The most distinctive residue at this site is a tyrosine on an exposed β-strand, its ring flanked by two isoleucines from neighbouring strand positions. Around that greasy patch lie lysines and arginines, so a binder meets an aromatic and aliphatic centre with a strongly positive rim. The target is the ribonuclease P protein component from Planctomycetia, which in bacteria works with an RNA partner to trim the leader from precursor tRNA.

Target sequence: MSSESEPRPPATFRPWEHLKSPKQFEAIYAAKRSASDGVLIVYAARNDLPHLRIGLSVSRRVGNAVKRNRIKRLFREAFRLSKSELPPGLDLILIPRAGKTLELEQIRASLVKLVSQLRRRVLRSETPS

The tyrosine is Tyr43, and the isoleucines are Ile41 and Ile95. The rim includes Lys32, Arg60, Arg61 and Lys72, while Phe25, Glu26 and Tyr29 line a nearby helix. The binder is a helical miniprotein of 88 residues.

Starting binder: QKELEITEEEARKIIEKVNKDPKKLEKIAKKLAKKYGDFEEFVGAQILIAAKKLLKRKDTPEIRKLIKTAKEYLKEYFDGYYDEEDEQ

Co-folded model of the target and the binder:
């Protein structure tokens, strides 16, 4: 198998990796599966795709529009840098926690940890008992 | 284990309160979020989901009004804004 057939730029965020509609967010929230730490909350639902889709939900409590946009950029960058470590097949809502200044490495580490926890829970509910 | 479930009875109470004062939706979402250890955006989404279930059973103006209020409440939290993709 040649790497030429699969050369992907690392750290890209493709259009099909975005949640784009309110109905997609509602479906994820309806699954009621979440994990969190001091950095972010992640809600997850299984999708039937060979990749992830993510959306951001950034509360007014995080700050004004400038601050919220900075946080959105950090989370998108963290996703781009981490997606090779993340399992495919999940729709994710990422919710930054309010608090002190967040750094890229903190966000990336939490994202990988929480998504791994959620994947195990999603797979367990699909596994025959 | 401990997860938020909005019963039909709770949804009817929310309809009554929020339709009288739409600003109460945020207060109710904050209160429930604190009680269950959830986030107010998630609670707002659960209220919307519950209202849509009630609407399917019986379509009333009061339920439609709550749905509209809940969609407006959620608009500011979602990347890509609810309005742009809400009605397609």
């Amino acid at each position: 198998m040649s790497s030429e057939s699969e050369p992907r730029p690392p750290a890209t965020f493709r259009p099909w990796e975005h949640l784009k509609s309110p109905k997609q967010f509602e479906a994820i929230y309806a699954a009621k599966r979440s994990a969190s730490d001091g950095v972010l909350i992640v809600y997850a639902a299984r999708n039937d795709l060979p990749h992830l889709r993510i959306g951001l939900s950034v509360s007014r409590r995080v700050g004004n529009a400038v601050k919220r946009n900075r946080i959105k950029r950090l989370f998108r960058e963290a996703f781009r840098l981490s997606k090779s470590e993340l399992p495919p097949g999940l729709d994710l809502i990422l919710i930054p926690r309010a608090g002190k200044t967040l750094e890229l490495e903190q966000i990336r580490a939490s994202l990988v940890k929480l998504v791994s926890q959620l994947r195990r829970r999603v797979l367990r509910s699909e596994t025959p008992s | 284990q401990k997860e938020l479930e909005i019963t039909e009875e709770e949804a009817r109470k929310i309809i009554e309160k929020v339709n009288k004062d739409p600003k109460k939706l945020e207060k109710i979402a904050k209160k429930l979020a604190k009680k269950y250890g959830d986030f107010e955006e998630f609670v707002g989404a659960q209220i919307l989901i519950a209202a849509k279930k009630l609407l399917k059973r019986k379509d009333t103006p009061e339920i439609r009004k709550l749905i509209k209020t809940a969609k407006e409440y959620l608009k500011e939290y979602f990347d890509g804004y609810y309005d742009e993709e809400d009605e397609q």

Structures and changes in binding alike were computed, the latter from a structure prediction model's interface score; nothing was measured in the lab. The starting design had no confidently placed pose, so its contacts could not be read. Each trial below altered the best design so far, called the incumbent.

Trial 1 made two mutations in the starting design, Lys30 to Gln on helix 2 and Lys52 to Ala on helix 3. The result was a predicted loss. Both mutations removed a positive charge, and alanine also shortened the side chain. Neither the old nor the new pose was reliable, so the contacts offer no explanation, and the two effects cannot be separated. The starting design remained the incumbent.

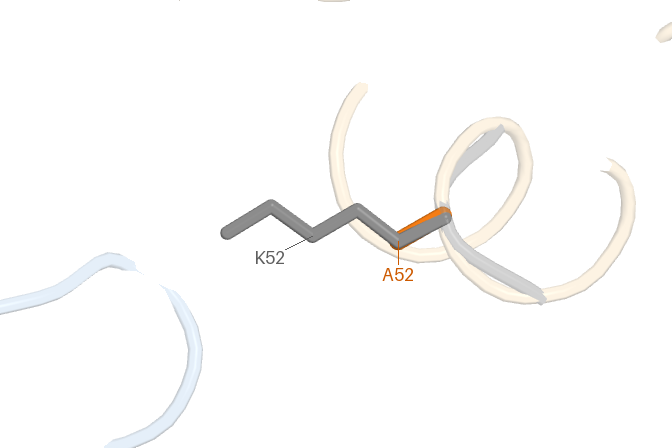
Lys52 to Ala, with the old side chain in gray and the new one in orange; no target residue is close enough to be drawn. Here and below, any dashes link polar atoms that lie close in one sampled model; the text counts only contacts that most of the models share.

Trial 2 paired Lys30 to Arg with Glu40 to Asn, the latter near the start of helix 3. By the score, the pair was level with the incumbent, which stayed in place. Arginine kept the positive charge at position 30, whereas asparagine gave up the negative charge at position 40. With no dependable contacts before or after, the data cannot say whether either change mattered.

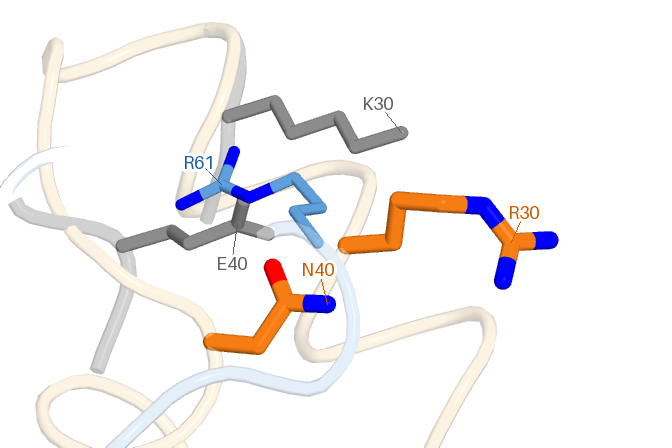
Lys30 to Arg and Glu40 to Asn, with the target's Arg61.

Trial 3 changed Asp38 to Val, in the loop leading into helix 3. There was no real change in the prediction, and the incumbent was kept. The mutation swapped a charged side chain for a branched, greasy one, a large chemical step. Still, the model settled on no trustworthy pose for either version, so the contacts are silent here too.

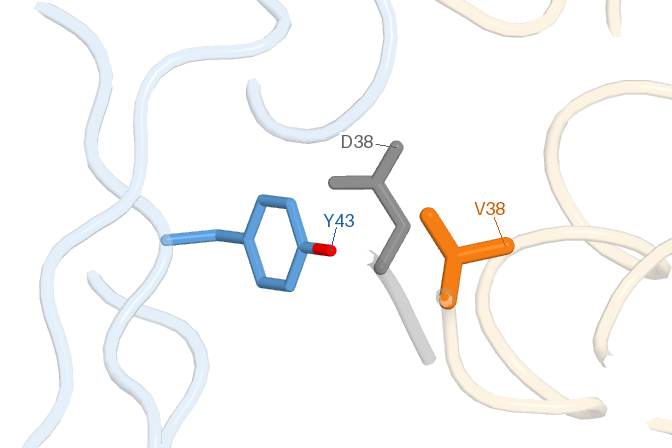
Asp38 to Val, with the target's Tyr43.

Trial 4 changed Tyr77 to Phe on helix 4, removing one hydroxyl and keeping the ring. The score was essentially unmoved, and the starting design carried on. The mutant did have a readable pose: Phe77 lay against the target's Ser59, and its backbone hydrogen-bonded to Ser57. Since the parent's contacts were unknown, these cannot be called gains.

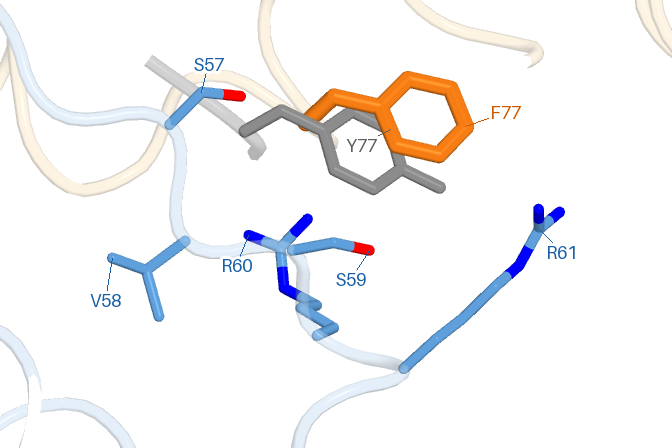
Tyr77 to Phe, with the target's Ser57, Val58, Ser59, Arg60 and Arg61.

Trial 5 changed Phe39 to Pro, in the loop just before helix 3. This was a large predicted gain, and the mutant became the incumbent. What Phe39 had touched was unknown, but Pro39 sat against Ile41, Tyr43 and Ile95, the greasy centre of the site. A likely reason is that proline is compact and nonpolar, so it suits a hydrophobic patch while stiffening the loop.

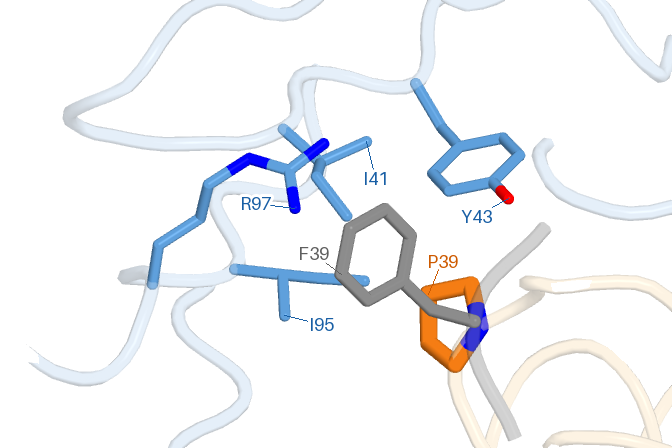
Phe39 to Pro, with the target's Ile41, Tyr43, Ile95 and Arg97.

Trial 6 kept Pro39 and made two mutations, Tyr77 to Val and Tyr81 to Lys, the second in the loop after helix 4. The double mutant was inferior by the score, and the incumbent stood. Val77 still rested on Ser59, as Tyr77 had. Tyr81 had lain against the target's Phe25, and Lys81 held no steady contact. Losing an aromatic neighbour for Phe25 may have contributed, but the pairing leaves the blame unassigned.

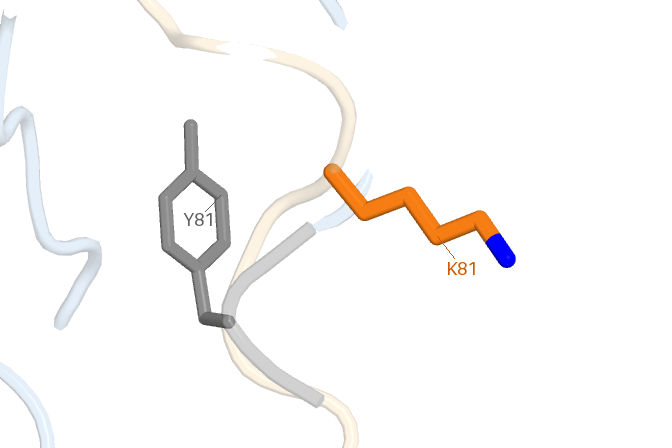
Tyr81 to Lys, with the old binder laid onto the new pose; no target residue is close enough to be drawn.

Trial 7 brought together Asp38 to Val and Tyr77 to Phe, now on the Pro39 background. It was superior by the score, and the pair was carried forward. Position 38 only grazed Tyr43 before and after. Phe77 stayed against Ser59 and added a backbone-to-backbone hydrogen bond with Val58, while the binder's Asp79 gained one with Leu56. Tyr81 lost its contact with Phe25, so that contact was evidently not essential to a better prediction. The extra backbone bonds may have helped, though neither mutation can claim the gain alone.

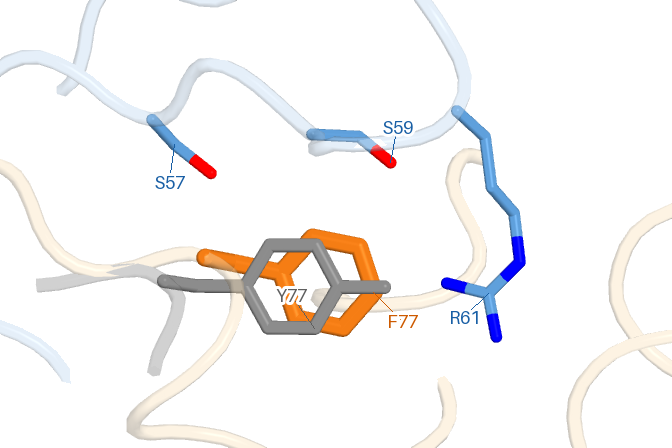
Tyr77 to Phe in the Pro39 background, with the target's Ser57, Ser59 and Arg61.

Trial 8 changed Glu41 to Val, near the start of helix 3. The prediction held steady, and the incumbent was retained. Glu41 had hydrogen-bonded to Ser57 and lain beside Ile95. Val41 gave up both and met Tyr29 instead, in a shifted pose that also lost the backbone bond between Asp79 and Leu56. One reading is that the new nonpolar contact roughly offset the lost polar one.

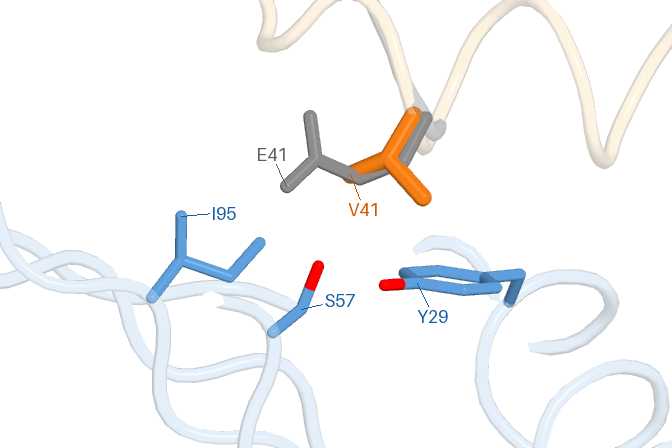
Glu41 to Val, with the target's Tyr29, Ser57 and Ile95.

Trial 9 changed Glu76 to Gln on helix 4. The two versions were about equal by the score, so the incumbent stayed. Glu76 had made only light contact with Val58 and Arg60; Gln76 kept a light touch on Val58 alone. Removing the negative charge might be expected to hurt next to an arginine, but the contact was probably too slight for that to show.

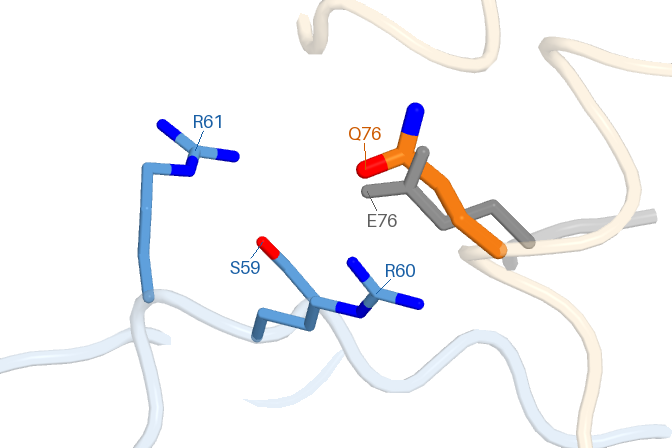
Glu76 to Gln, with the target's Ser59, Arg60 and Arg61.

Trial 10 changed Asp86 to Glu, in the tail of the binder. It made no meaningful difference to the predicted binding, and the incumbent went on. Neither side chain had a steady partner on the target, and the charge was unchanged. The pose did shift, and Asp79 lost its salt bridge with Lys72 and its backbone bond with Leu56. Why the score held despite those losses is not clear from the contacts.

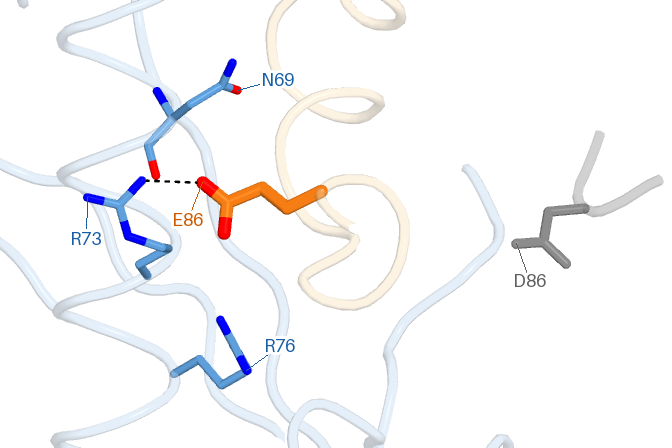
Asp86 to Glu, with the old binder laid onto the new pose and the target's Asn69, Arg73 and Arg76.

Trial 11 changed Phe42 to Trp on helix 3. This was a large predicted loss, and the incumbent was kept. Both rings touched the same three target residues, Tyr29, Lys32 and Tyr43. Elsewhere the pose moved: the binder's Glu3 and Glu5 lost their contacts with Lys32, while its Glu26 gained a salt bridge with Arg60. Tryptophan's greater bulk may have pushed the binder out of its earlier fit.

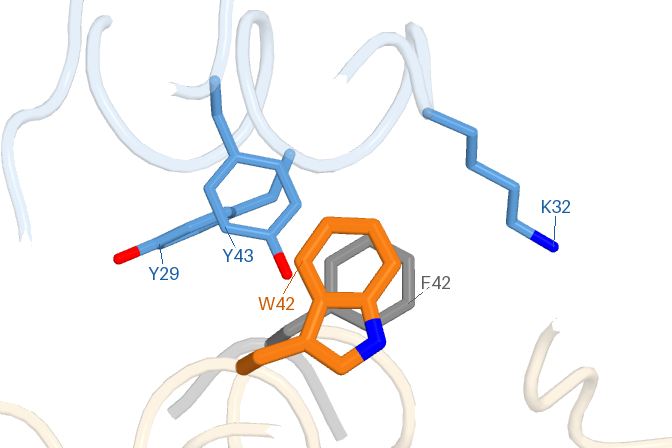
Phe42 to Trp, with the target's Tyr29, Lys32 and Tyr43.

Trial 12 combined Leu48 to Pro, in the middle of helix 3, with Tyr82 to Met, in the loop after helix 4. The double mutant was far inferior by the score and was not adopted. Leu48 had lain along the target's Glu26, which Pro48 only brushed. Tyr82 had covered Lys20 and Pro22, and Met82 kept only Lys20. New contacts from Ile49 to Glu26 and from Phe78 to Pro22 did not rescue it. Proline commonly disrupts a helix, a plausible cause, though Met82 cannot be cleared.

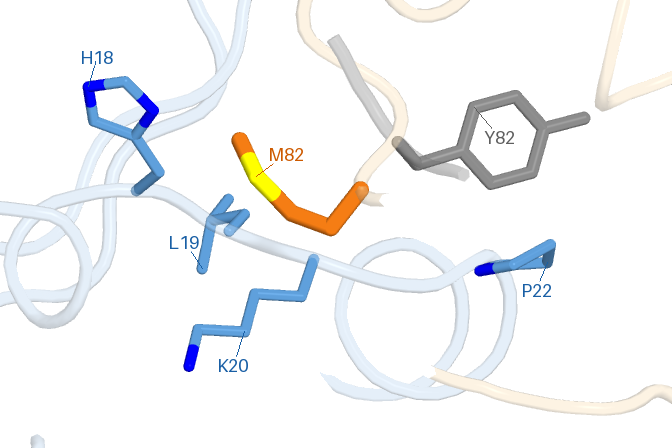
Tyr82 to Met, with the target's His18, Leu19, Lys20 and Pro22.

Trial 13 joined Leu4 to Ile, in the binder's N-terminal loop, with Phe42 to Ser. Another large predicted loss followed, leaving the incumbent in place. Leu4 had used its backbone to hydrogen-bond to Lys32, and Ile4 merely skimmed that residue. Ser42 hydrogen-bonded to Tyr43 and still touched Tyr29, but no longer covered Lys32. A small polar side chain probably cannot replace the surface of a phenylalanine ring, although the mutation at position 4 may share the cost.

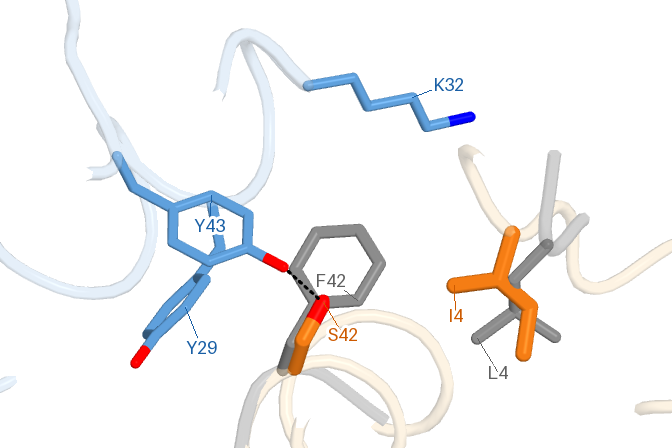
Leu4 to Ile and Phe42 to Ser, with the target's Tyr29, Lys32 and Tyr43.

Trial 14 changed Tyr73 to Phe on helix 4. The outcome was a tie by the score, and the incumbent remained. Neither ring held a steady contact with the target. That fits the result: removing a hydroxyl that meets nothing on the target would be expected to cost little.

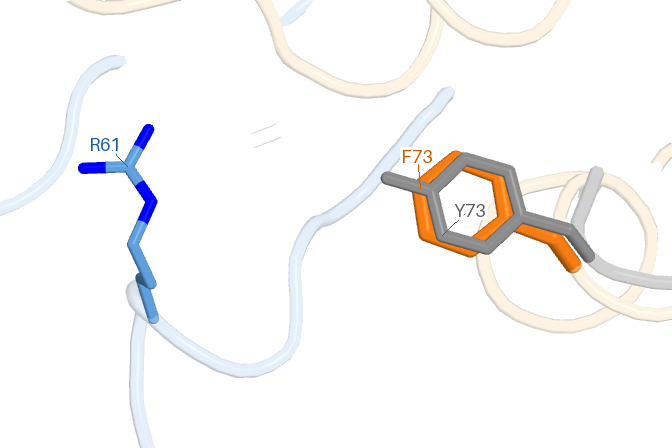
Tyr73 to Phe, with the target's Arg61.

Trial 15 returned to position 41, changing Glu41 to Gln. It gave a predicted gain and became the incumbent. Gln41 kept the hydrogen bond to Ser57 and the contact with Ile95. The pose shifted, Phe77 gained a backbone hydrogen bond to Ser57, and Phe78 reached Pro22. A fair inference is that a neutral polar side chain serves Ser57 while sparing the cost of burying a charge beside Ile95.

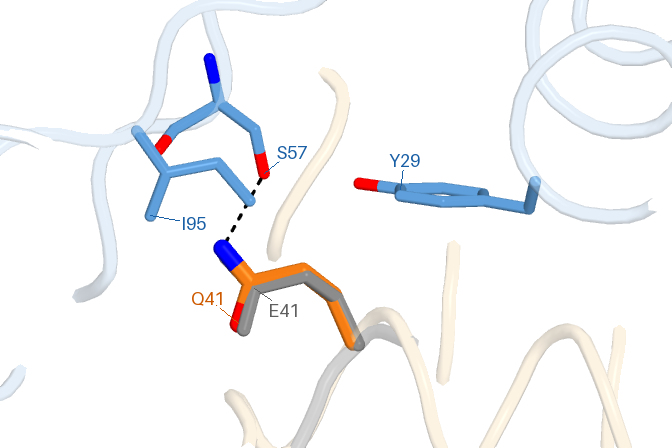
Glu41 to Gln, with the target's Tyr29, Ser57 and Ile95.

Trial 16 combined Glu3 to Asp, in the N-terminal loop, with Gln46 to Leu on helix 3. The pair brought a predicted loss, and the incumbent was unchanged. Glu3 had formed a salt bridge with Lys32, and the shorter Asp3 had no steady contact. Gln46 had hydrogen-bonded to the backbone of Tyr29; Leu46 could not, though it still covered Lys32. Losing both polar links may explain the drop, but their shares are unknown.

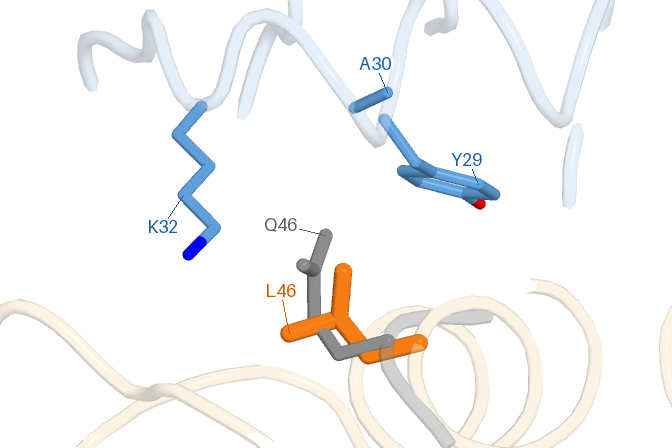
Gln46 to Leu, with the target's Tyr29, Ala30 and Lys32.

The best design overall was therefore the one from trial 15, carrying Asp38 to Val, Phe39 to Pro, Glu41 to Gln and Tyr77 to Phe. Its predicted interface was confident, and its score was far superior to that of the start.

Final binder: QKELEITEEEARKIIEKVNKDPKKLEKIAKKLAKKYGVPEQFVGAQILIAAKKLLKRKDTPEIRKLIKTAKEYLKEFFDGYYDEEDEQ

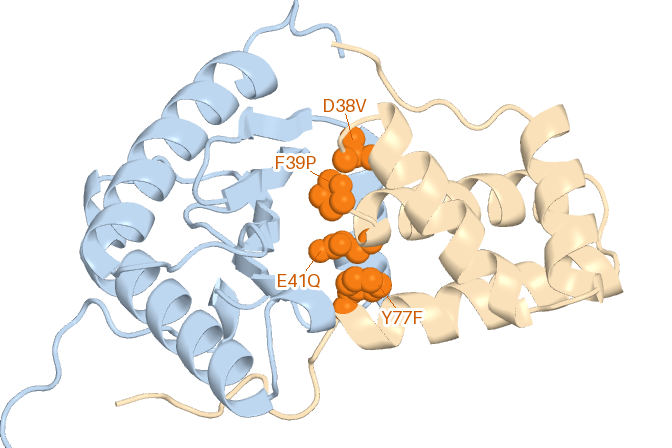
The whole final complex, with the target in pale blue, the binder in pale orange and the side chains that differ from the start as orange spheres.

What does this target want from a binder? The predictions favor a compact, nonpolar residue at position 39, where proline met Ile41, Tyr43 and Ile95 and brought the largest gain. Position 42 favors phenylalanine against Tyr29, Lys32 and Tyr43: tryptophan alone was much worse, and serine was too, though alongside another mutation. At position 41, a neutral side chain that can hydrogen-bond to Ser57 did best; valine only matched glutamate.

The positive rim calls for acids. In the final model Glu3 and Glu5 pair with Lys32, Glu40 with Arg61, Glu76 with Arg60 and Asp79 with Lys72. Not every pair is proven to matter: the neutral swap at position 76 changed little when its contact was slight, and the score once survived the loss of the Asp79 bridge. Where the target is itself acidic, at Glu26, the binder's Lys52 supplies the opposite charge. Lys30, by contrast, sits near Arg61 with like charge, but its replacement by glutamine was tried only alongside the loss of Lys52, so a better choice there remains open.

Gln46 is worth keeping for its bond to the backbone of Tyr29, and Leu48 for its place along Glu26, with the caution that both were tested only in pairs. At position 77, phenylalanine is a reasonable choice beside Ser59, though its own share of the gain was never isolated. The predictions advise against extra bulk at position 42, and they give reason to be wary of proline within helix 3 and of trading away the polar links to Lys32 and Tyr29.